The target was an Immunity 22 family protein, or possibly one domain of it. Its modelled binding site combined helical residues with several loops, offering charged side chains, hydrophobic patches and exposed backbone. Every structure and outcome here was computed, and none rests on a binding measurement.

Target sequence: MENRVHLWIGSNFSSEEEYTYYFELDYSEEDGIDSPNYRVCGFCKDLGIVWYDEDFIGVIPRFDNNVTLDEILVDAAVDESEISFIKAKCEELGIKSANAIFWYQDPELVIKNSDNQTYNNLHYVGEYNGD

Starting antibody Fv: VH: EVQLQQSGPELVQPGASVKISCKTSGYTYADLSMHWVKQSHGKSLEWIGGINTDSGKTSYKQSFKDKATLTVDKSSSTAYMELNSLTSEDSAVYYCATGGFLYWGQGTLVTVSA VL: DILLTQSPAILSVSPGERVSFSCRASQSVKRNLHWFQQRINGSPRLLIEYATISVSGIPSRFSGSGSGTDFTLTINSVESEDIADYYCQQTKSKTITFGSGTKLEIK

Predicted structure:
Amino acid sequence: MENRVHLWIGSNFSSEEEYTYYFELDYSEEDGIDSPNYRVCGFCKDLGIVWYDEDFIGVIPRFDNNVTLDEILVDAAVDESEISFIKAKCEELGIKSANAIFWYQDPELVIKNSDNQTYNNLHYVGEYNGD
Amino acid sequence: EVQLQQSGPELVQPGASVKISCKTSGYTYADLSMHWVKQSHGKSLEWIGGINTDSGKTSYKQSFKDKATLTVDKSSSTAYMELNSLTSEDSAVYYCATGGFLYWGQGTLVTVSA
Amino acid sequence: DILLTQSPAILSVSPGERVSFSCRASQSVKRNLHWFQQRINGSPRLLIEYATISVSGIPSRFSGSGSGTDFTLTINSVESEDIADYYCQQTKSKTITFGSGTKLEIK
Repeated sequence: MENRVHLWIGSNFSSEEEYTYYFELDYSEEDGIDSPNYRVCGFCKDLGIVWYDEDFIGVIPRFDNNVTLDEILVDAAVDESEISFIKAKCEELGIKSANAIFWYQDPELVIKNSDNQTYNNLHYVGEYNGD
Repeated sequence: EVQLQQSGPELVQPGASVKISCKTSGYTYADLSMHWVKQSHGKSLEWIGGINTDSGKTSYKQSFKDKATLTVDKSSSTAYMELNSLTSEDSAVYYCATGGFLYWGQGTLVTVSA
Repeated sequence: DILLTQSPAILSVSPGERVSFSCRASQSVKRNLHWFQQRINGSPRLLIEYATISVSGIPSRFSGSGSGTDFTLTINSVESEDIADYYCQQTKSKTITFGSGTKLEIK
């Protein structure tokens, strides 16, 4: 099975409730995504989908302040050989430091992205080999 | 940008039916459900029902189950609400809304007069 | 059906003042309570979802609080563009309901 992850890096200083709400799936409906009362989470809205697999997302605790790219990448589920490519992409996007990072493993997911779109105030930095 | 464009105002006689359309543009996959809301002049908002535009499943407020019928035409990205057996109590502005009530149509005025 | 009672019916304040809107549910809706603004001749506009979460693009002067049965919408410094009716909505039950509304007037 190919282990590739999509990666987001940036700065988000909202409350923990607001930050985690973005990822929260609605399990309350008997008919699930077919129900007219189903609500699509922020992450799904930004991806243009109605559901994501929570078993394949990595959302780690944010830092209280922005930290260096080396620090933000320490716990990221990416192969060590990808670190230099990730840092180069961040510099291209103007990201010199960050307090937040998350990743999602879905090799079939195609992300249509503009440099202006953010995901919970983070930027999409690409798809990389996982560790 | 997501936009909901509703059909124009309706002036109808008691006992008639009316079918209001709500066309979505700029929408990708996000929330597929369309809700309908009634607002009588000078009064609050009243939820009528909703339809999942992909599955076609509906949910109605009990008082509207025999009054309103919600349908969708996926090929044209258009949702419909039909109101039957109209009375003066049905005179109101009717809104469509999607994206968890984030996006609203401009409203359709229905006036029922003798 | 879950009844949402909004009070007062009319709030009249001066520009720059702090104002709070009350919404009380007839039974617990947990955090499934949302706030809308409706200007004259306009469509409703979602301000706050799930009691406390601001919608993207809404001015920071708007905030929400509460859970269960008692909820508050607050504008910390009212501006003239805030003249509108304000509604709460619950989505806890399958039958969605709205409150009766509070009209905000600026002196």

Heavy- and light-chain residues carry the prefixes H: and L:, target residues have none, and numbering is sequential along each chain. In the starting model, H:S33, H:N52 and H:S55 hydrogen-bonded to the backbone of the I33–P36 loop, and H:K57 paired with D31. L:R31 formed a salt bridge with E17, while L:Y50 and L:I53 rested against Y21. This Fv was the initial working design.

H:G99→Y, in CDR-H3, was computed to be unfavorable. The glycine had only grazed K45, and with tyrosine the model found no reliable binding arrangement. The ring may have been too bulky, though no contacts could confirm that.

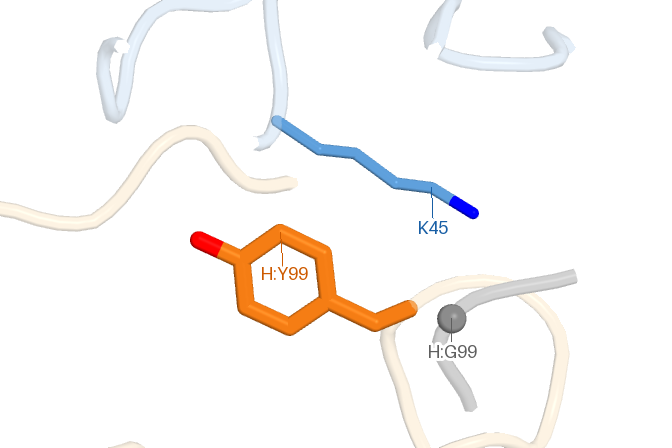
H:G99→Y is shown near K45, with old side chains in gray, new ones in orange and target residues in blue. Dashes in these pictures mark polar contacts in a single prediction; a bond that most other predictions lack is treated as absent in the text.

H:A30→L, in CDR-H1, scored below the working design. Alanine had sat at the edge of V40, I49 and V50. Leucine might seem suited to such hydrophobic neighbors, but the placement of the Fv became uncertain, perhaps for lack of room.

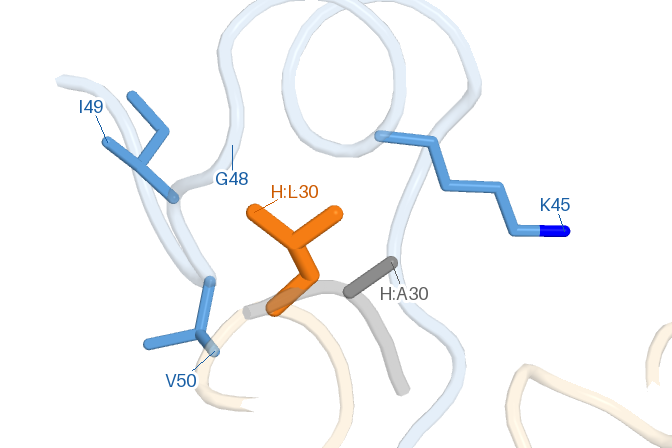
H:A30→L is shown with K45, G48, I49 and V50.

H:Y29→E + H:G100→N came out behind in the prediction. The tyrosine had brushed G48, and the glycine had no lasting contact. No trustworthy complex emerged, so neither substitution could be singled out.

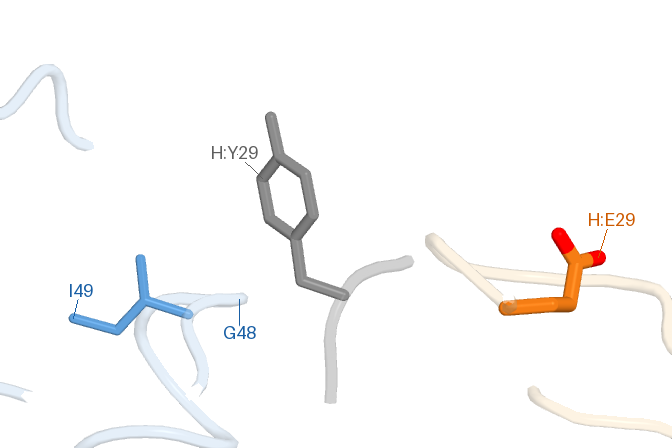
H:Y29→E, laid onto the earlier pose, is shown with G48 and I49.

H:G99→W was less likely to bind, by the model. As with tyrosine, the faint K45 contact gave way to an uncertain arrangement, suggesting that large aromatic rings fit poorly here.

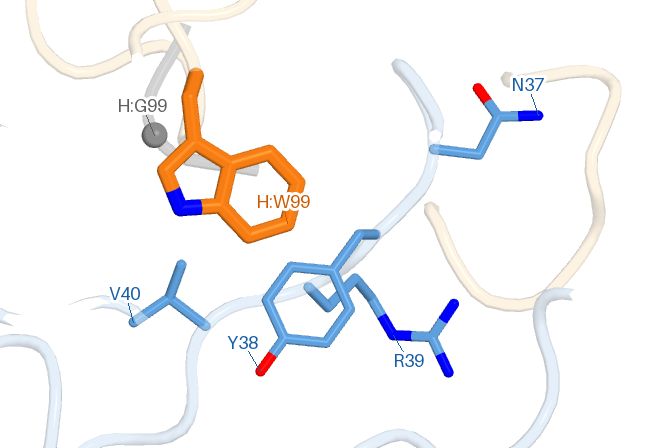
H:G99→W is shown with N37, Y38, R39 and V40.

H:G99→L + H:G100→N was predicted to boost binding greatly. Leucine nestled against V40 and K45, while asparagine lay along R39 and hydrogen-bonded to the V40 backbone. L:E49 gained a salt bridge with K45, although H:N52 drew away from P36 and L:Y50 from R39. Moderately sized side chains apparently filled space the glycines had left empty, but their shares of the gain were not separated. The pair entered the working design.

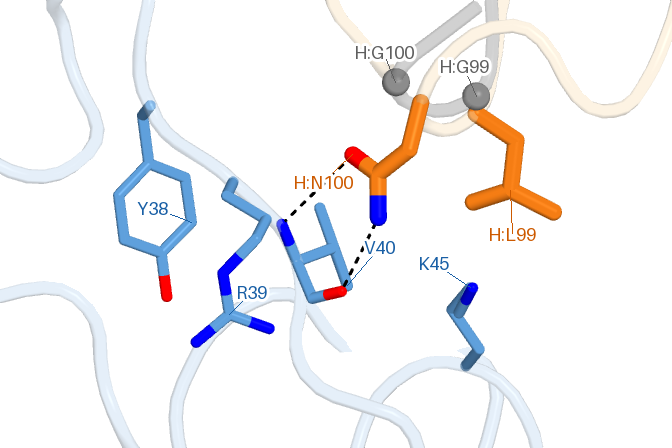
H:G99→L + H:G100→N is shown with Y38, R39, V40 and K45.

H:L32→P, in CDR-H1, scored above the working design and was kept. Leucine had skimmed V40 and V50, whereas proline made no persistent contact. Nearby, however, H:Y27 gained a hydrogen bond to the C44 backbone and settled against K45 and G48. Proline restricts backbone motion and may have shaped the loop to present that tyrosine. The costs included the H:S33 bond to P36 and the L:T52 bond to E18.

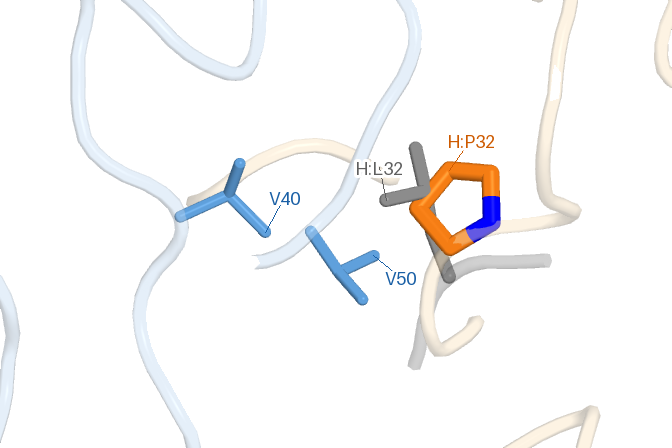
H:L32→P is shown with V40 and V50.

H:Y27→R was predicted to diminish binding. Tyrosine had bonded to the backbones of C44 and I49 and covered K45, G48 and I49. Arginine offered only a bond to the D46 backbone, and H:Y29 lost its hold on G48, L109 and V110. The flat ring probably supported this loop's fit in a way a flexible, charged chain could not.

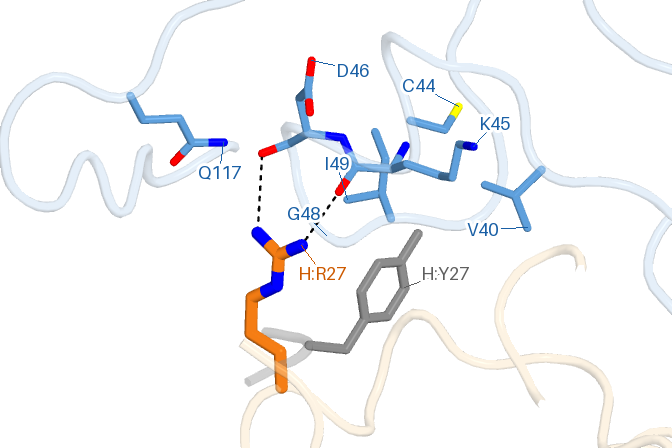
H:Y27→R is shown with V40, C44, K45, D46, G48, I49 and Q117.

H:T28→I + H:L102→E + L:L33→V + L:K94→S came out ahead in the prediction, and all were carried forward. Threonine had lightly met L47 and G48, while isoleucine leaned on K112. In CDR-H3, glutamate turned a marginal K45 contact into a salt bridge, and H:N100 moved against V40. Light position 33 stayed clear of the target, and L:S94 kept the main-chain bond to N37, which needed no lysine. The new heavy-chain contacts plausibly explained the gain, though none was tested alone.

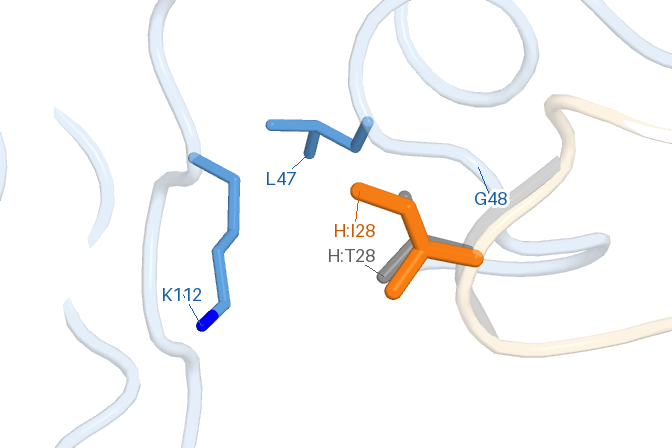
H:T28→I is shown with L47, G48 and K112.

H:I28→T + H:Y29→S + L:T52→S + L:S54→L was computed to be unfavorable. Threonine gave up K112. H:Y29 had spanned G48, I49 and L109 and bonded to the V110 backbone, but serine managed only a bond to G48. In CDR-L2, the hydrogen bonds to E17 and E18 disappeared. Losses on both chains left the main cause open.

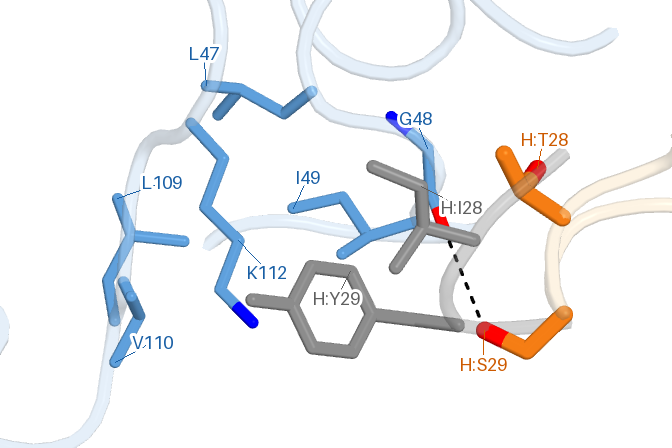
H:Y29→S + H:I28→T is shown with L47, G48, I49, L109, V110 and K112.

H:T53→V + L:V55→T scored below the working design. Neither position, in CDR-H2 and CDR-L2 respectively, engaged the target before or after. H:S33 and H:S59 gained contacts with P36, while H:Y27 let go of C44, K45 and G48. Local contacts did not explain this shift.

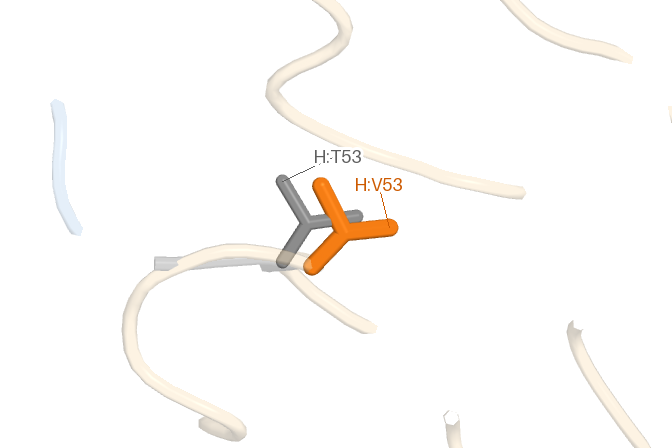
H:T53→V is shown, with no target residue close enough to draw.

H:Y29→G + L:N32→K was less likely to bind, by the model. Glycine reduced the tyrosine's broad footprint to a faint touch on G48, and H:Y27 also loosened. In CDR-L1, lysine added a hydrogen bond to target S28 where asparagine had made none, apparently too little compensation.

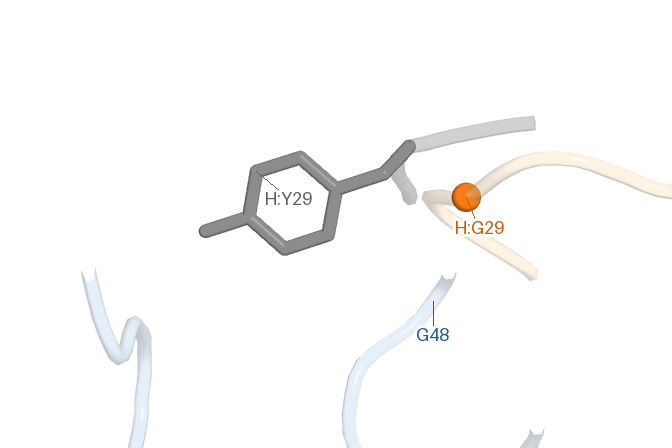
H:Y29→G is shown with G48, with the old binder laid onto the new pose.

H:N100→K + L:T52→S was predicted to diminish binding sharply. Asparagine had fitted against R39 and V40, and threonine had bonded to E17. The variant could not be placed reliably. Because L:T52→S had appeared earlier without that collapse, lysine was the likelier cause, perhaps through repulsion by R39.

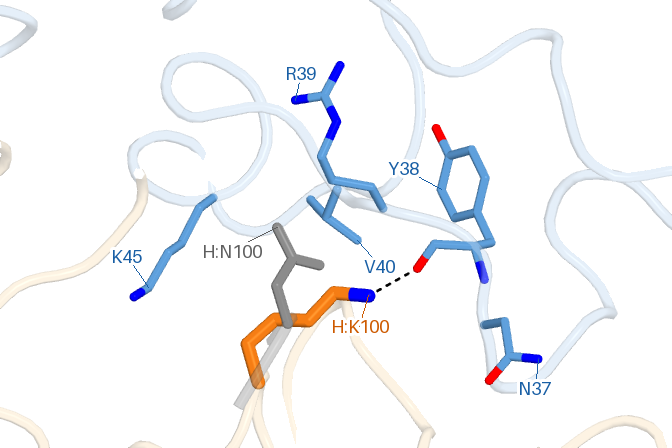
H:N100→K is shown with N37, Y38, R39, V40 and K45.

H:I28→V + H:S55→G + L:E49→L + L:T52→F came out far behind in the prediction. Valine no longer reached K112, and glycine lost D34. The framework residue L:E49 had by now been pairing with R39 and hydrogen-bonding to Y21, neither of which leucine's side chain could do. Phenylalanine lay against E17 and E18 but sacrificed the bond to E17. This part of the surface appeared to prefer polar partners, though CDR-H1 contacts weakened too.

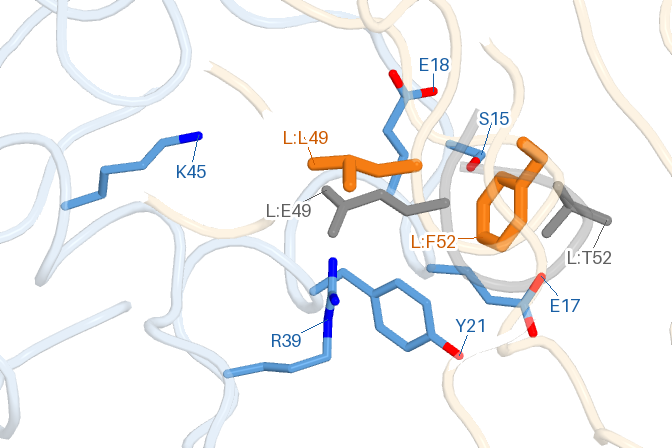
L:T52→F + L:E49→L is shown with S15, E17, E18, Y21, R39 and K45.

L:H34→Q + L:S54→Y was computed to be unfavorable. In CDR-L1, histidine had rested against R39, which glutamine failed to engage. The main-chain bond from position 54 to E18 also vanished, and H:Y27 again slipped from C44, K45 and I49.

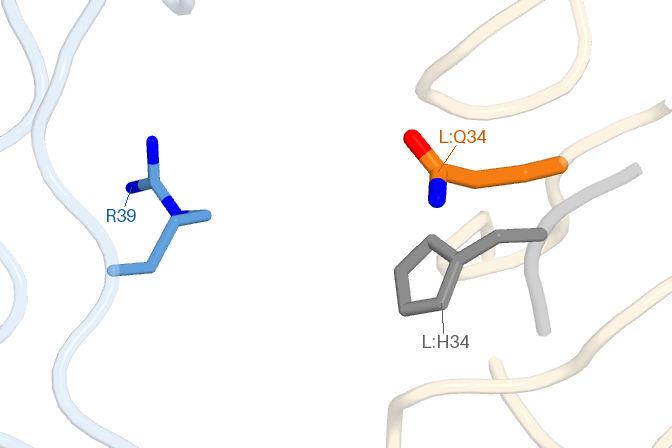
L:H34→Q is shown with R39.

H:L99→T + H:F101→Y scored below the working design. Leucine had contacted V40 and K45 and made a main-chain bond to K45. The shorter, more polar threonine merely skirted Y38, R39 and V40. Tyrosine added only a glancing R39 contact where phenylalanine had none, and H:Y27 lost contacts. Together with the aromatic variants, this suggested that position 99 preferred a mid-sized aliphatic side chain.

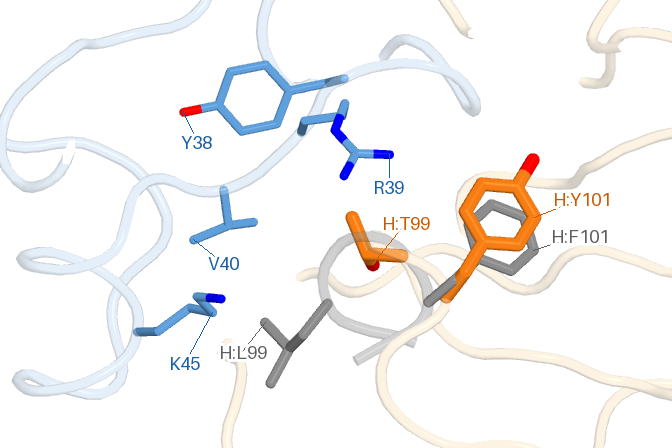
H:L99→T + H:F101→Y is shown with Y38, R39, V40 and K45.

H:Y27→Q + L:Y50→I + L:I53→G + L:I96→L was less likely to bind, by the model. Glutamine kept none of the H:Y27 contacts, and H:Y29 loosened. L:I50 retained Y21 but lost the tyrosine's hydrogen bond and contact with R39. Glycine largely uncovered E17, E18 and Y21, and position 96 lost a faint touch on N37. The removal of both tyrosines and L:I53 probably all contributed.

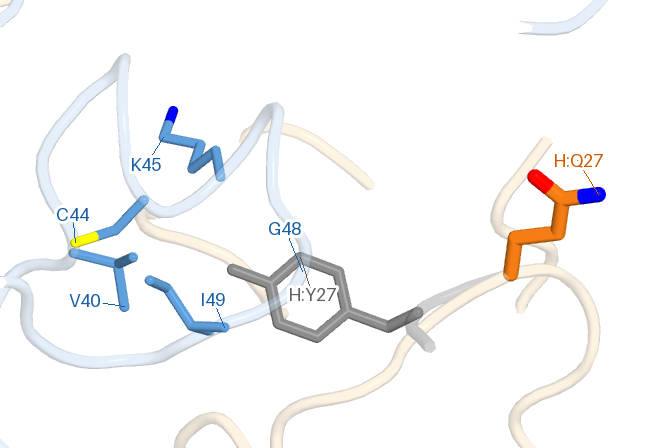
H:Y27→Q is shown with V40, C44, K45, G48 and I49.

L:S54→Y alone came out about level in the prediction and was not kept. Tyrosine preserved the main-chain bond to E18 and added side-chain contact there without evident benefit. This pointed to L:H34→Q as the likelier source of the loss when the two were combined.

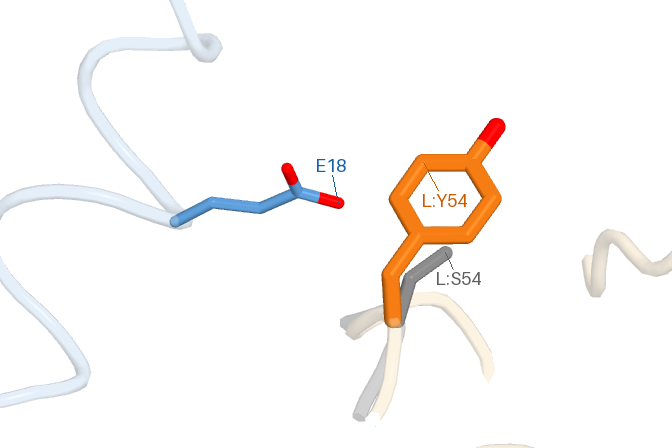
L:S54→Y is shown with E18.

The best design carried H:T28→I + H:L32→P + H:G99→L + H:G100→N + H:L102→E + L:L33→V + L:K94→S. It scored far above the start, with a confidently modelled interface.

Final sequence: VH: EVQLQQSGPELVQPGASVKISCKTSGYIYADPSMHWVKQSHGKSLEWIGGINTDSGKTSYKQSFKDKATLTVDKSSSTAYMELNSLTSEDSAVYYCATLNFEYWGQGTLVTVSA VL: DILLTQSPAILSVSPGERVSFSCRASQSVKRNVHWFQQRINGSPRLLIEYATISVSGIPSRFSGSGSGTDFTLTINSVESEDIADYYCQQTKSSTITFGSGTKLEIK

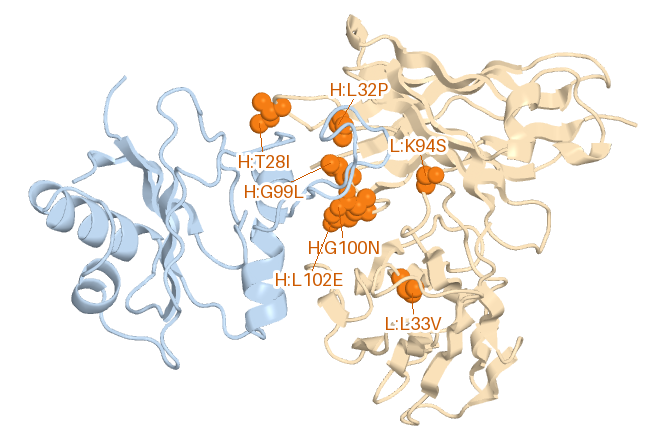
The final complex is shown with the target in pale blue, the binder in pale orange and side chains that differ from the start as orange spheres.

For this target, the predictions favored a CDR-H3 with a mid-sized aliphatic H:L99 against V40 and K45, a neutral hydrogen-bonding H:N100 at the V40 backbone, and an acidic H:E102 facing K45. In CDR-H1 they favored the aromatic H:Y27 and H:Y29 around G48 and I49, a hydrophobic H:I28 reaching K112, a small H:A30 and a rigid H:P32. The polar H:N52 and H:S55 and the basic H:K57 held the D31–P36 loop. On the light chain, the acidic L:E49 and the rings of L:H34 and L:Y50 surrounded R39, while the hydrophobic L:I53 covered Y21, and L:T52 and L:R31 gave E17 polar partners. Several of these preferences rested on combined substitutions or on contacts alone.

The predictions argued against aromatic bulk at heavy position 99, leucine at 30, probably positive charge at 100, and removing the CDR-H1 tyrosines or the partners of R39. Extra contact with P36 repeatedly accompanied a weaker hold by H:Y27, and that trade never came out ahead.